The target is an antibiotic biosynthesis monooxygenase from Alphaproteobacteria.

Target sequence: MTAHIIETVTFRLEDGVSKQRFLETVAASTEFIKNRPGFIARRLSCGEDGTWVEHIEWATLEAAQSAAAALPKTESVRPFLDCINGPSAVLRHSVLAVSA

Starting antibody Fv, with heavy (HC) and light (LC) chains each numbered sequentially: VH: QVQLQQSDAELVKPGASVKISCKASGYTSDDPILHWVKQKPEQGLEWIGYIDLEDGKTKYNEKFKGKATLTADKSSSTAYMQLNSLTSEDSAVYFCKMQRRQYWGQGTTLTVSS VL: DIVMTQSQKFMSTSLGNRVSVTCKASQNIYFKFAWFQQKPGQSPKTLIYSADIRHSGVPDRFTGSGSGTDFTLTINNVQSEDLAEYFCQQSYDPPYTFGGGTKLEIK

Structure prediction before any mutation:
Amino acid sequence: MTAHIIETVTFRLEDGVSKQRFLETVAASTEFIKNRPGFIARRLSCGEDGTWVEHIEWATLEAAQSAAAALPKTESVRPFLDCINGPSAVLRHSVLAVSA
Amino acid sequence: QVQLQQSDAELVKPGASVKISCKASGYTSDDPILHWVKQKPEQGLEWIGYIDLEDGKTKYNEKFKGKATLTADKSSSTAYMQLNSLTSEDSAVYFCKMQRRQYWGQGTTLTVSS
Amino acid sequence: DIVMTQSQKFMSTSLGNRVSVTCKASQNIYFKFAWFQQKPGQSPKTLIYSADIRHSGVPDRFTGSGSGTDFTLTINNVQSEDLAEYFCQQSYDPPYTFGGGTKLEIK
């Protein structure tokens, strides 16, 4: 199967981290993700309850998994990762069925 | 630069309560989380909990729920820790620490003695 | 609770030497990790945060390394003022636990 993969991560920020401060760190994470093999698109959103949703489209599951393994080792994204409450993060991969 | 100034040492009797303060000089709202830590020589360092100085939200180590109550006065940038029903096991040095900037207070020694 | 283990309680070295203090986490804590120095009679001082970032004013002879479960504080060119106890702490999942400490003696 060569269908694209959707990576969804739901997470909360660490206590004491404002939306503004977190968004300042996002630029480096965007540069990292954009340059990964197999990257297609990213959308990052926040609900009213403070839950964030990462939505990334990848060409393959292997591309998504490779990027996830490299992310914590990438120095430039450490401020972004520091803002995230690690235990709250839930990652899911699914096969893209419809795009409109 | 943030400086954390804690209240003076306390000598108290068993069963009493005490309230320890930590004033954050140079406080900024982008570093609102203040932690409390207990140190006994034989038992090392224990994390008690934290308080958000902007909105008063707290998180506690379960071990200290009911023992410690964290409060804050936002207008003076001061955190407080009240310790209740004191016993000799509460004799320790208590430190405050800012989360982001990583500065520590000088410590407040509590001695619980009959 | 995440257990932080400093297997060496005491270490002894000489001026100018290189020493390494280790700390192991009972689970992956990524880089949510710090090293503290406590000199006799003083409050702790943050040396390293985020596993390998030196805190302001810390000499570059102190370096942090590691991630995940295994962390090391390396002190190069040990000085007499490095006589202290060194503690690690995880900040990944509450309660934010400390290691038991490593006391460094300097001969």
């Amino acid at each position: 199967m060569t269908a694209h993969i959707i990576e969804t991560v739901t997470f909360r920020l660490e206590d004491g981290v404002s939306k503004q401060r977190f968004l300042e760190t996002v630029a480096a994470s965007t540069e990292f993700i954009k340059n990964r093999p197999g990257f297609i698109a990213r959308r990052l959103s926040c609900g009213e309850d403070g839950t964030w949703v990462e939505h990334i489209e990848w060409a393959t599951l292997e591309a998504a998994q490779s990027a996830a393994a490299a992310l914590p080792k990438t120095e430039s994204v450490r401020p972004f990762l520091d803002c995230i409450n690690g235990p709250s993060a839930v990652l899911r991969h699914s096969v893209l069925a419809v795009s409109a | 630069q943030v400086q954390l100034q804690q209240s003076d040492a306390e000598l108290v009797k068993p069963g009493a309560s005490v309230k320890i303060s930590c004033k954050a000089s140079g406080y900024t709202s982008d570093d609102p989380i203040l932690h409390w830590v207990k140190q006994k020589p034989e038992q090392g360092l224990e994390w008690i909990g934290y308080i958000d100085l902007e909105d008063g939200k707290t998180k506690y180590n379960e071990k200290f729920k009911g023992k410690a109550t964290l409060t804050a006065d936002k207008s003076s940038s001061t955190a407080y820790m009240q310790l209740n029903s004191l016993t000799s096991e509460d004799s320790a040095v208590y430190f405050c620490k800012m989360q982001r900037r990583q500065y520590w207070g000088q410590g407040t020694t509590l001695t619980v003695s009959s | 609770d995440i257990v932080m283990t400093q297997s060496q309680k005491f270490m002894s070295t000489s001026l100018g030497n290189r020493v390494s203090v280790t700390c192991k986490a009972s689970q992956n804590i990524y880089f949510k990790f710090a090293w503290f120095q406590q000199k006799p009679g003083q409050s702790p001082k943050t040396l390293i945060y985020s596993a390998d970032i030196r805190h302001s004013g810390v000499p570059d002879r102190f370096t942090g390394s590691g991630s995940g479960t295994d962390f090391t504080l390396t002190i190069n060119n040990v000085q007499s003022e490095d006589l202290a106890e060194y503690f690690c702490q995880q900040s990944y999942d509450p309660p934010y636990t400390f290691g038991g400490g490593t006391k460094l003696e300097i001969k």

Every structure and binding outcome described here is computed, with nothing measured in the lab.

What happens when HC P32G is paired with LC F33L? Computed binding goes down sharply. In the starting design, our reference, HC P32 rests against target G16, while LC F33 has no steady contact with the target. The variant cannot be placed reliably on the target. Trading rigid proline for flexible glycine may loosen the first HC binding loop, but either replacement could be responsible.

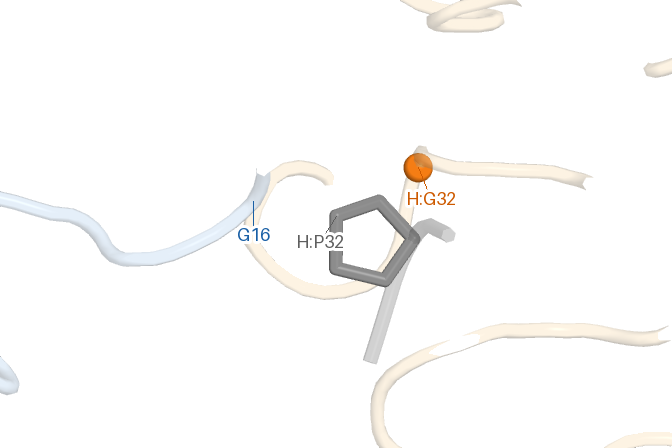
HC P32G beside target G16, with the old side chain in gray, the new one in orange and target residues in blue. The close-ups each come from a single predicted structure, whose polar contacts are dashed; the text follows the consensus of the predictions, so the two can differ.

How does HC R100Y fare? It is strongly disfavored by the calculation. HC R100 lies against target R21, bringing two positive charges together. Tyrosine would remove that repulsion, yet no dependable binding pose emerges. Arginines can stack their flat ends despite their charge, so the original pairing may be more useful than it looks.

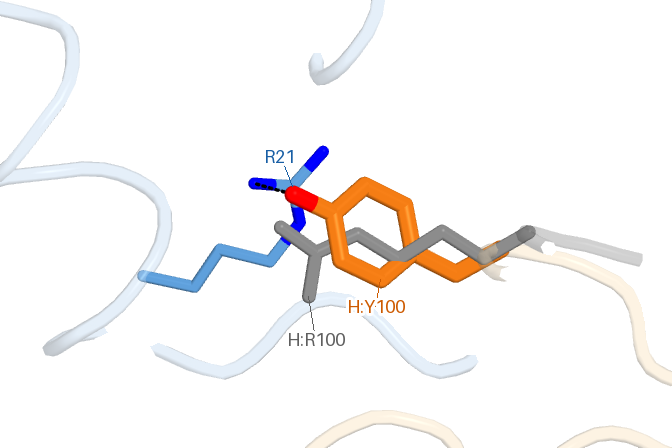
HC R100Y next to target R21.

What about LC S91H? This variant is expected to be a weaker binder than the reference. Serine only grazes target E14, and histidine does the same, so the contacts do not explain the decline.

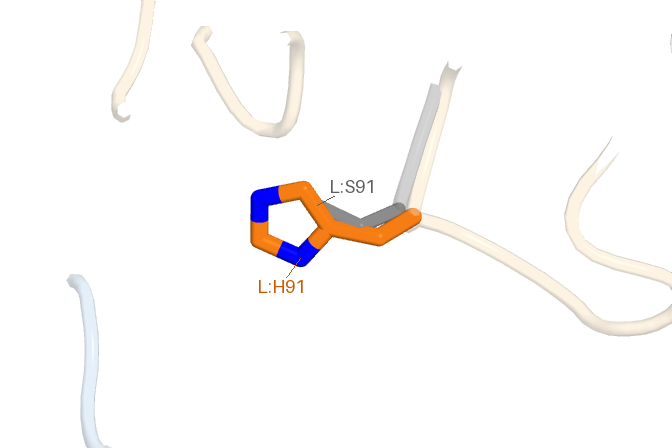
LC S91H, with no target residue near enough to draw.

Does a larger hydrophobic side chain help, as in HC I33F? No, the modelled interface deteriorates badly. HC I33 fits against D15 and G16 in a target loop, and with phenylalanine the arrangement of the complex becomes uncertain. Glycine leaves its backbone exposed to close packing, which may suit the shape of isoleucine better than a broad ring.

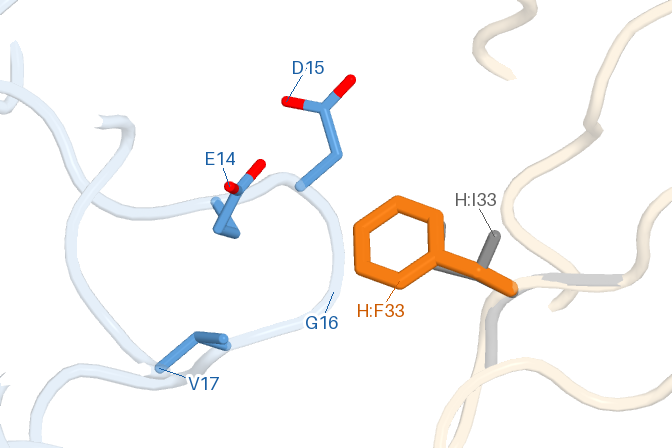
HC I33F laid onto the reference pose, with target E14, D15, G16 and V17.

What does LC D52W do in the second LC binding loop? Computed binding goes down. The aspartate forms a salt bridge, a pairing of opposite charges, with target R78. Tryptophan instead lies against target K73, E75 and R78, and LC S50 also gains packing against that arginine. The added contact apparently does not make up for losing a polar partner for target R78.

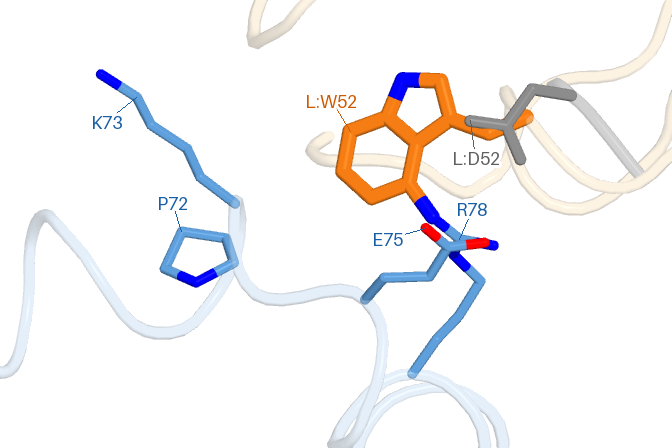
LC D52W among target P72, K73, E75 and R78.

And LC D52T at the same position? The modelled interface improves, and this variant becomes the reference. The salt bridge to target R78 gives way to a hydrogen bond from threonine. Taken with the tryptophan result, this suggests that the site rewards a compact polar partner without needing a charge. A neutral hydroxyl may also cost less to pull out of water than a carboxylate.

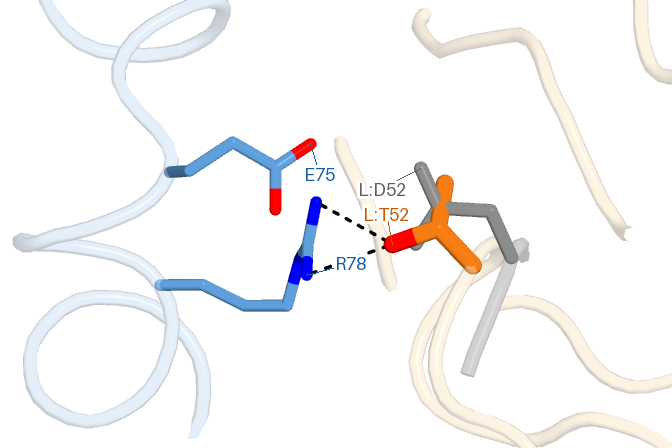
LC D52T with target E75 and R78.

With LC T52 carried forward, how does HC I33Y do? It is expected to be a much weaker binder. Tyrosine offers a hydroxyl where isoleucine simply nestles against target D15 and G16, but the variant finds no convincing pose. As with phenylalanine, the ring may be a poor fit against this loop.

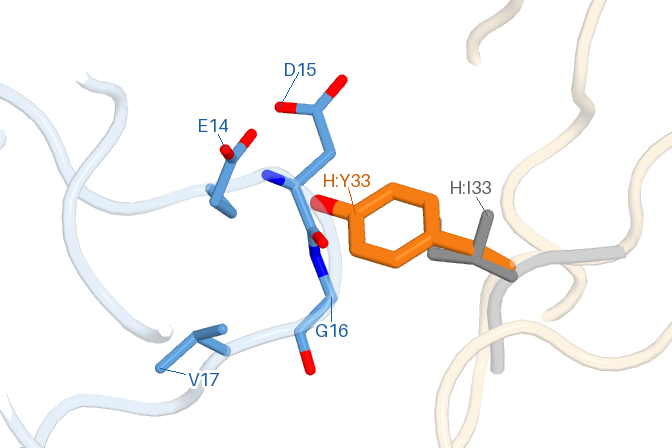
HC I33Y superimposed on the reference pose, near target E14, D15, G16 and V17.

What comes of combining HC P32Q and LC S50E? Computed binding falls steeply. HC Q32 exchanges proline's packing for a hydrogen bond to the backbone of target G16. In the reference, LC S50 leans on target R78 and hydrogen bonds to target D82. Glutamate loses both contacts, keeps its backbone hydrogen bond to target R78, and puts a negative charge beside target D82.

Elsewhere, HC I33 loses contact with target D15, and LC F31 with target P72 and R78. Repulsion between the two acids is a plausible cause, though the replacements are not tested separately.

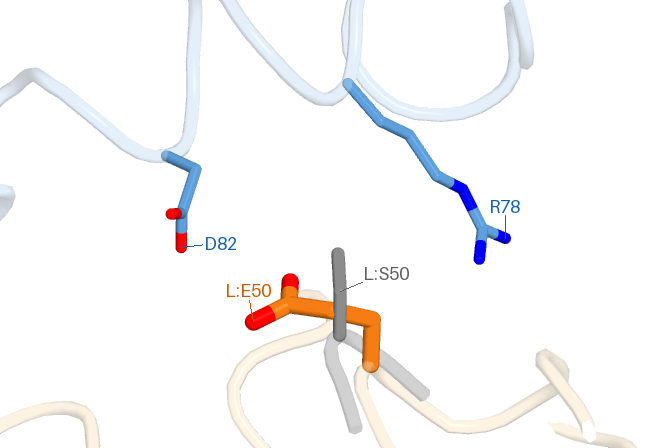
LC S50E alongside target R78 and D82.

How do HC D52S and LC Y92N work together? The pair is disfavored by the calculation. HC D52 only brushes target G16, and serine there has no steady contact. LC Y92 covers target G86 and P87, which the smaller asparagine hardly reaches, and LC K32 loses its hydrogen bond to the backbone of target D82. Aromatic rings pack well against proline, so the missing tyrosine may matter more, although the HC replacement could contribute.

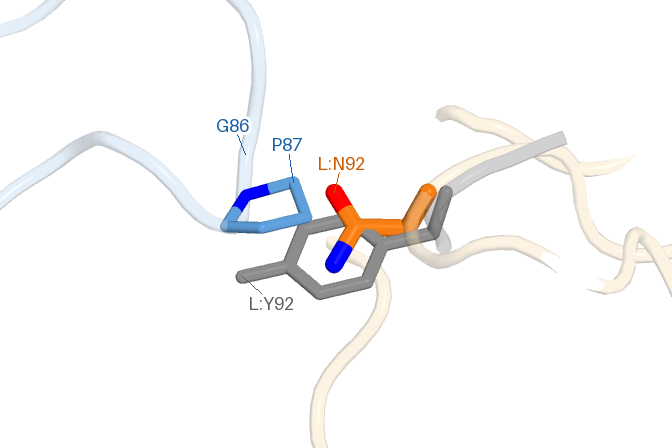
LC Y92N facing target G86 and P87.

What if HC I33H comes with LC S50N? The modelled interface deteriorates severely, leaving no trustworthy pose. Both original residues are engaged in the reference, HC I33 with target D15 and G16, and LC S50 with target R78 and D82. Histidine may share the difficulty of the other rings, but its effect cannot be separated from that of asparagine.

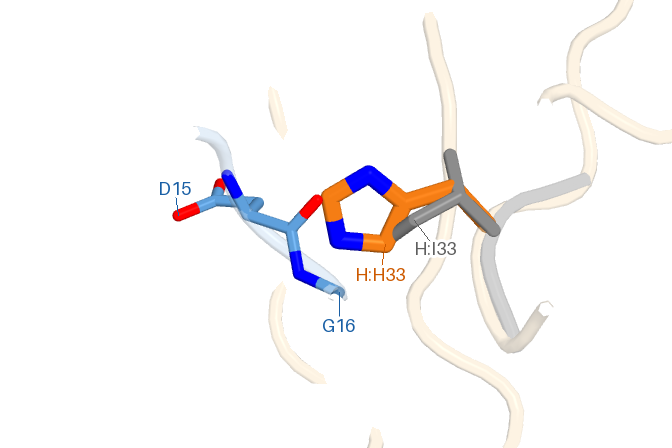
HC I33H overlaid on the reference pose, beside target D15 and G16.

What is the effect of HC D30F? Computed binding drops a long way. HC D30 uses its backbone to hydrogen bond to target R21, a contact that phenylalanine could in principle keep. Even so, the variant has no well-defined position on the target. The contacts leave this unexplained, though aspartate might help maintain the shape of its own loop.

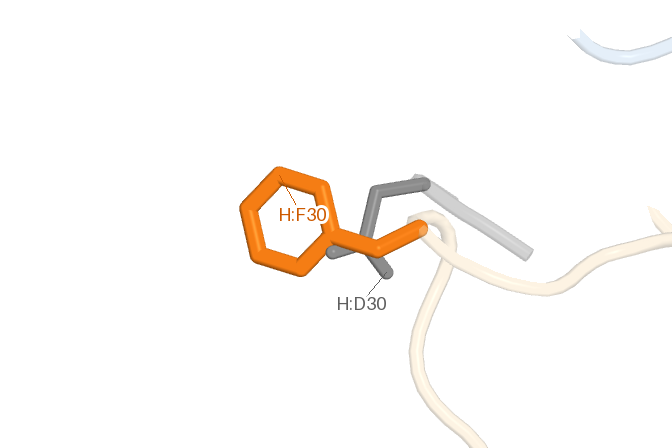
HC D30F, with no target residue within drawing distance.

How does the first LC binding loop respond to LC F31D? The calculation strongly disfavors it. LC F31 sits against target P72, R78 and L81, and with aspartate no reliable complex is predicted. An acid might seem a natural partner for arginine, but proline, leucine and the arginine's carbon chain present a greasy surface that probably needs a nonpolar cover.

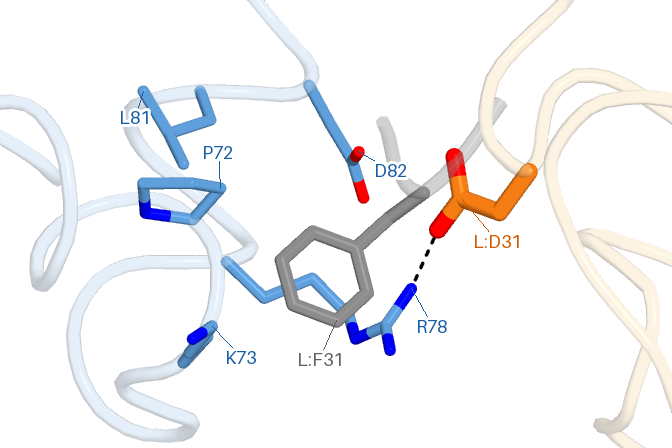
LC F31D with target P72, K73, R78, L81 and D82.

What about LC F31L together with LC S50N? A far weaker binder is expected, and its pose is unresolved. Leucine keeps a hydrophobic side chain where phenylalanine meets target P72, R78 and L81, while asparagine enlarges the serine that bonds to target D82. This variant alone cannot tell us which replacement does the damage.

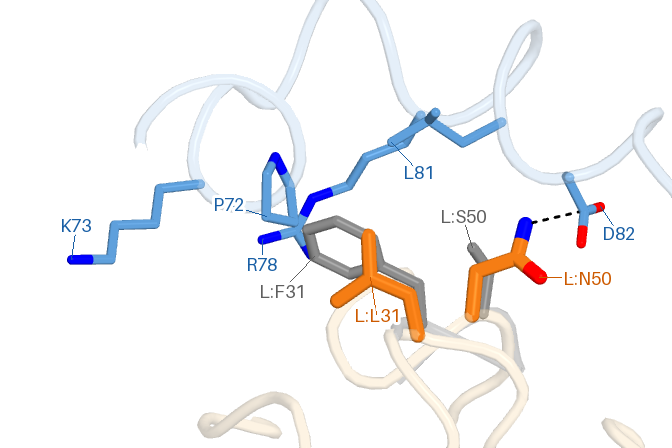
LC F31L and LC S50N near target P72, K73, R78, L81 and D82.

Can a branched side chain stand in for a ring, as in LC Y92I? Here computed binding goes down heavily. Tyrosine's contact with target G86 and P87 is replaced by an uncertain pose. Hydrophobicity alone seems insufficient, perhaps because isoleucine has no flat face to lay across those residues.

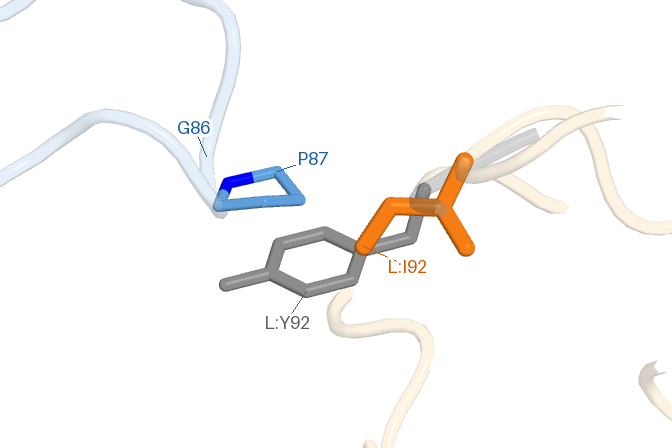
LC Y92I beside target G86 and P87.

Where does HC I33V plus LC Y92R lead? The calculation disfavors it by a wide margin and gives no credible placement. Valine shortens the side chain that meets target D15 and G16, while arginine puts a flexible, charged group in place of the ring on target G86 and P87. Other losses of that tyrosine also fare poorly, so valine cannot be judged on its own.

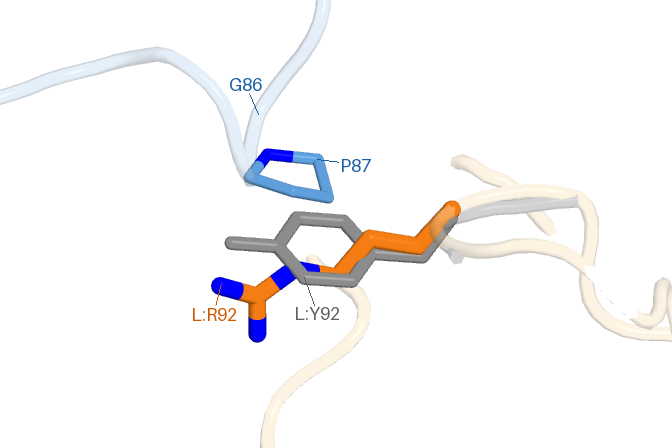
LC Y92R laid onto the reference pose, with target G86 and P87.

What does LC F31L do by itself? Computed binding goes up, and the replacement joins LC D52T in the reference. Leucine keeps the contacts with target P72 and R78 and gives up target L81, while LC I53 gains packing against target E75. The smaller side chain may let the neighboring loop settle closer. This also points to LC S50N, alone or in combination with leucine, as the liability in the earlier pair.

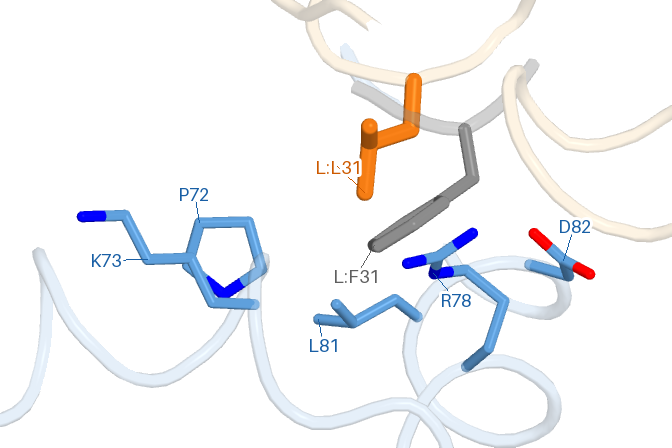
LC F31L among target P72, K73, R78, L81 and D82.

What happens with HC D55K and LC Y30W? The variant is favored by the calculation, and both replacements are kept. Neither aspartate nor lysine at HC position 55 makes steady contact with the target. LC Y30 does not either, but tryptophan reaches target I84, G86 and A89, and LC Y92 gains a hydrogen bond to the backbone of target G86. The larger ring covering a nonpolar patch is a likely explanation, but a contribution from lysine cannot be excluded.

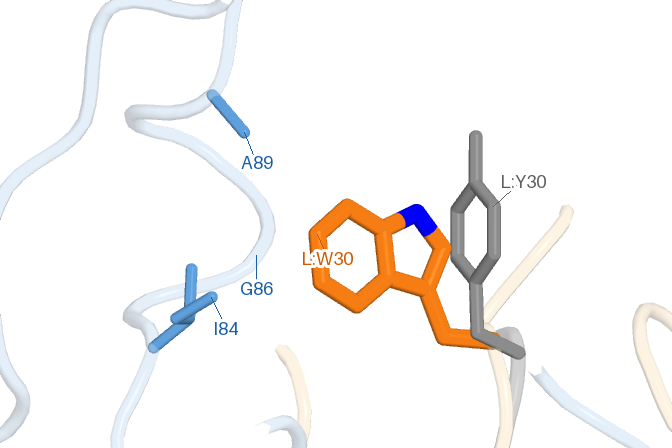
LC Y30W with target I84, G86 and A89.

The best design overall carries HC D55K with LC Y30W, F31L and D52T. It is predicted to bind far better than the starting design, and its interface is modelled with confidence.

Final sequences: VH: QVQLQQSDAELVKPGASVKISCKASGYTSDDPILHWVKQKPEQGLEWIGYIDLEKGKTKYNEKFKGKATLTADKSSSTAYMQLNSLTSEDSAVYFCKMQRRQYWGQGTTLTVSS VL: DIVMTQSQKFMSTSLGNRVSVTCKASQNIWLKFAWFQQKPGQSPKTLIYSATIRHSGVPDRFTGSGSGTDFTLTINNVQSEDLAEYFCQQSYDPPYTFGGGTKLEIK

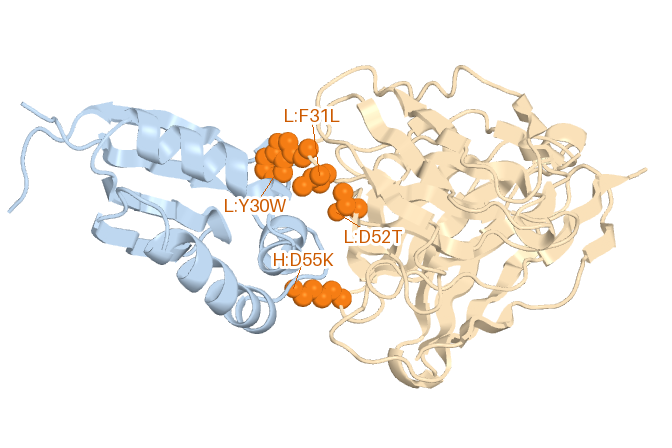
The whole final complex, with the target in pale blue, the binder in pale orange and side chains that differ from the start as orange spheres.

On this target, the predictions favor a binder that holds the loop at E14 to G16 while covering the surface from P72 to A89. At that loop, HC P32 and I33 supply close packing, HC Y50 and K57 give target D15 a hydrogen bond and a salt bridge, and LC K32 pairs with target E14. Those three polar partners are retained throughout but never varied. Nearby, HC R100 is preferred to tyrosine against target R21 despite the like charges.

Around target R78, the calculation favors small, neutral hydrogen bonders at LC S50 and T52, with moderate hydrophobic side chains at LC L31 and I53. Large aromatic rings suit the patch around target G86, where LC W30 and Y92 lie.

The predictions argue against rings at HC position 33, phenylalanine at HC position 30, an acid at LC position 31, tryptophan at LC position 52, histidine at LC position 91 and loss of LC Y92. Replacing HC P32 or enlarging LC S50 also looks risky, though that evidence comes only from paired replacements.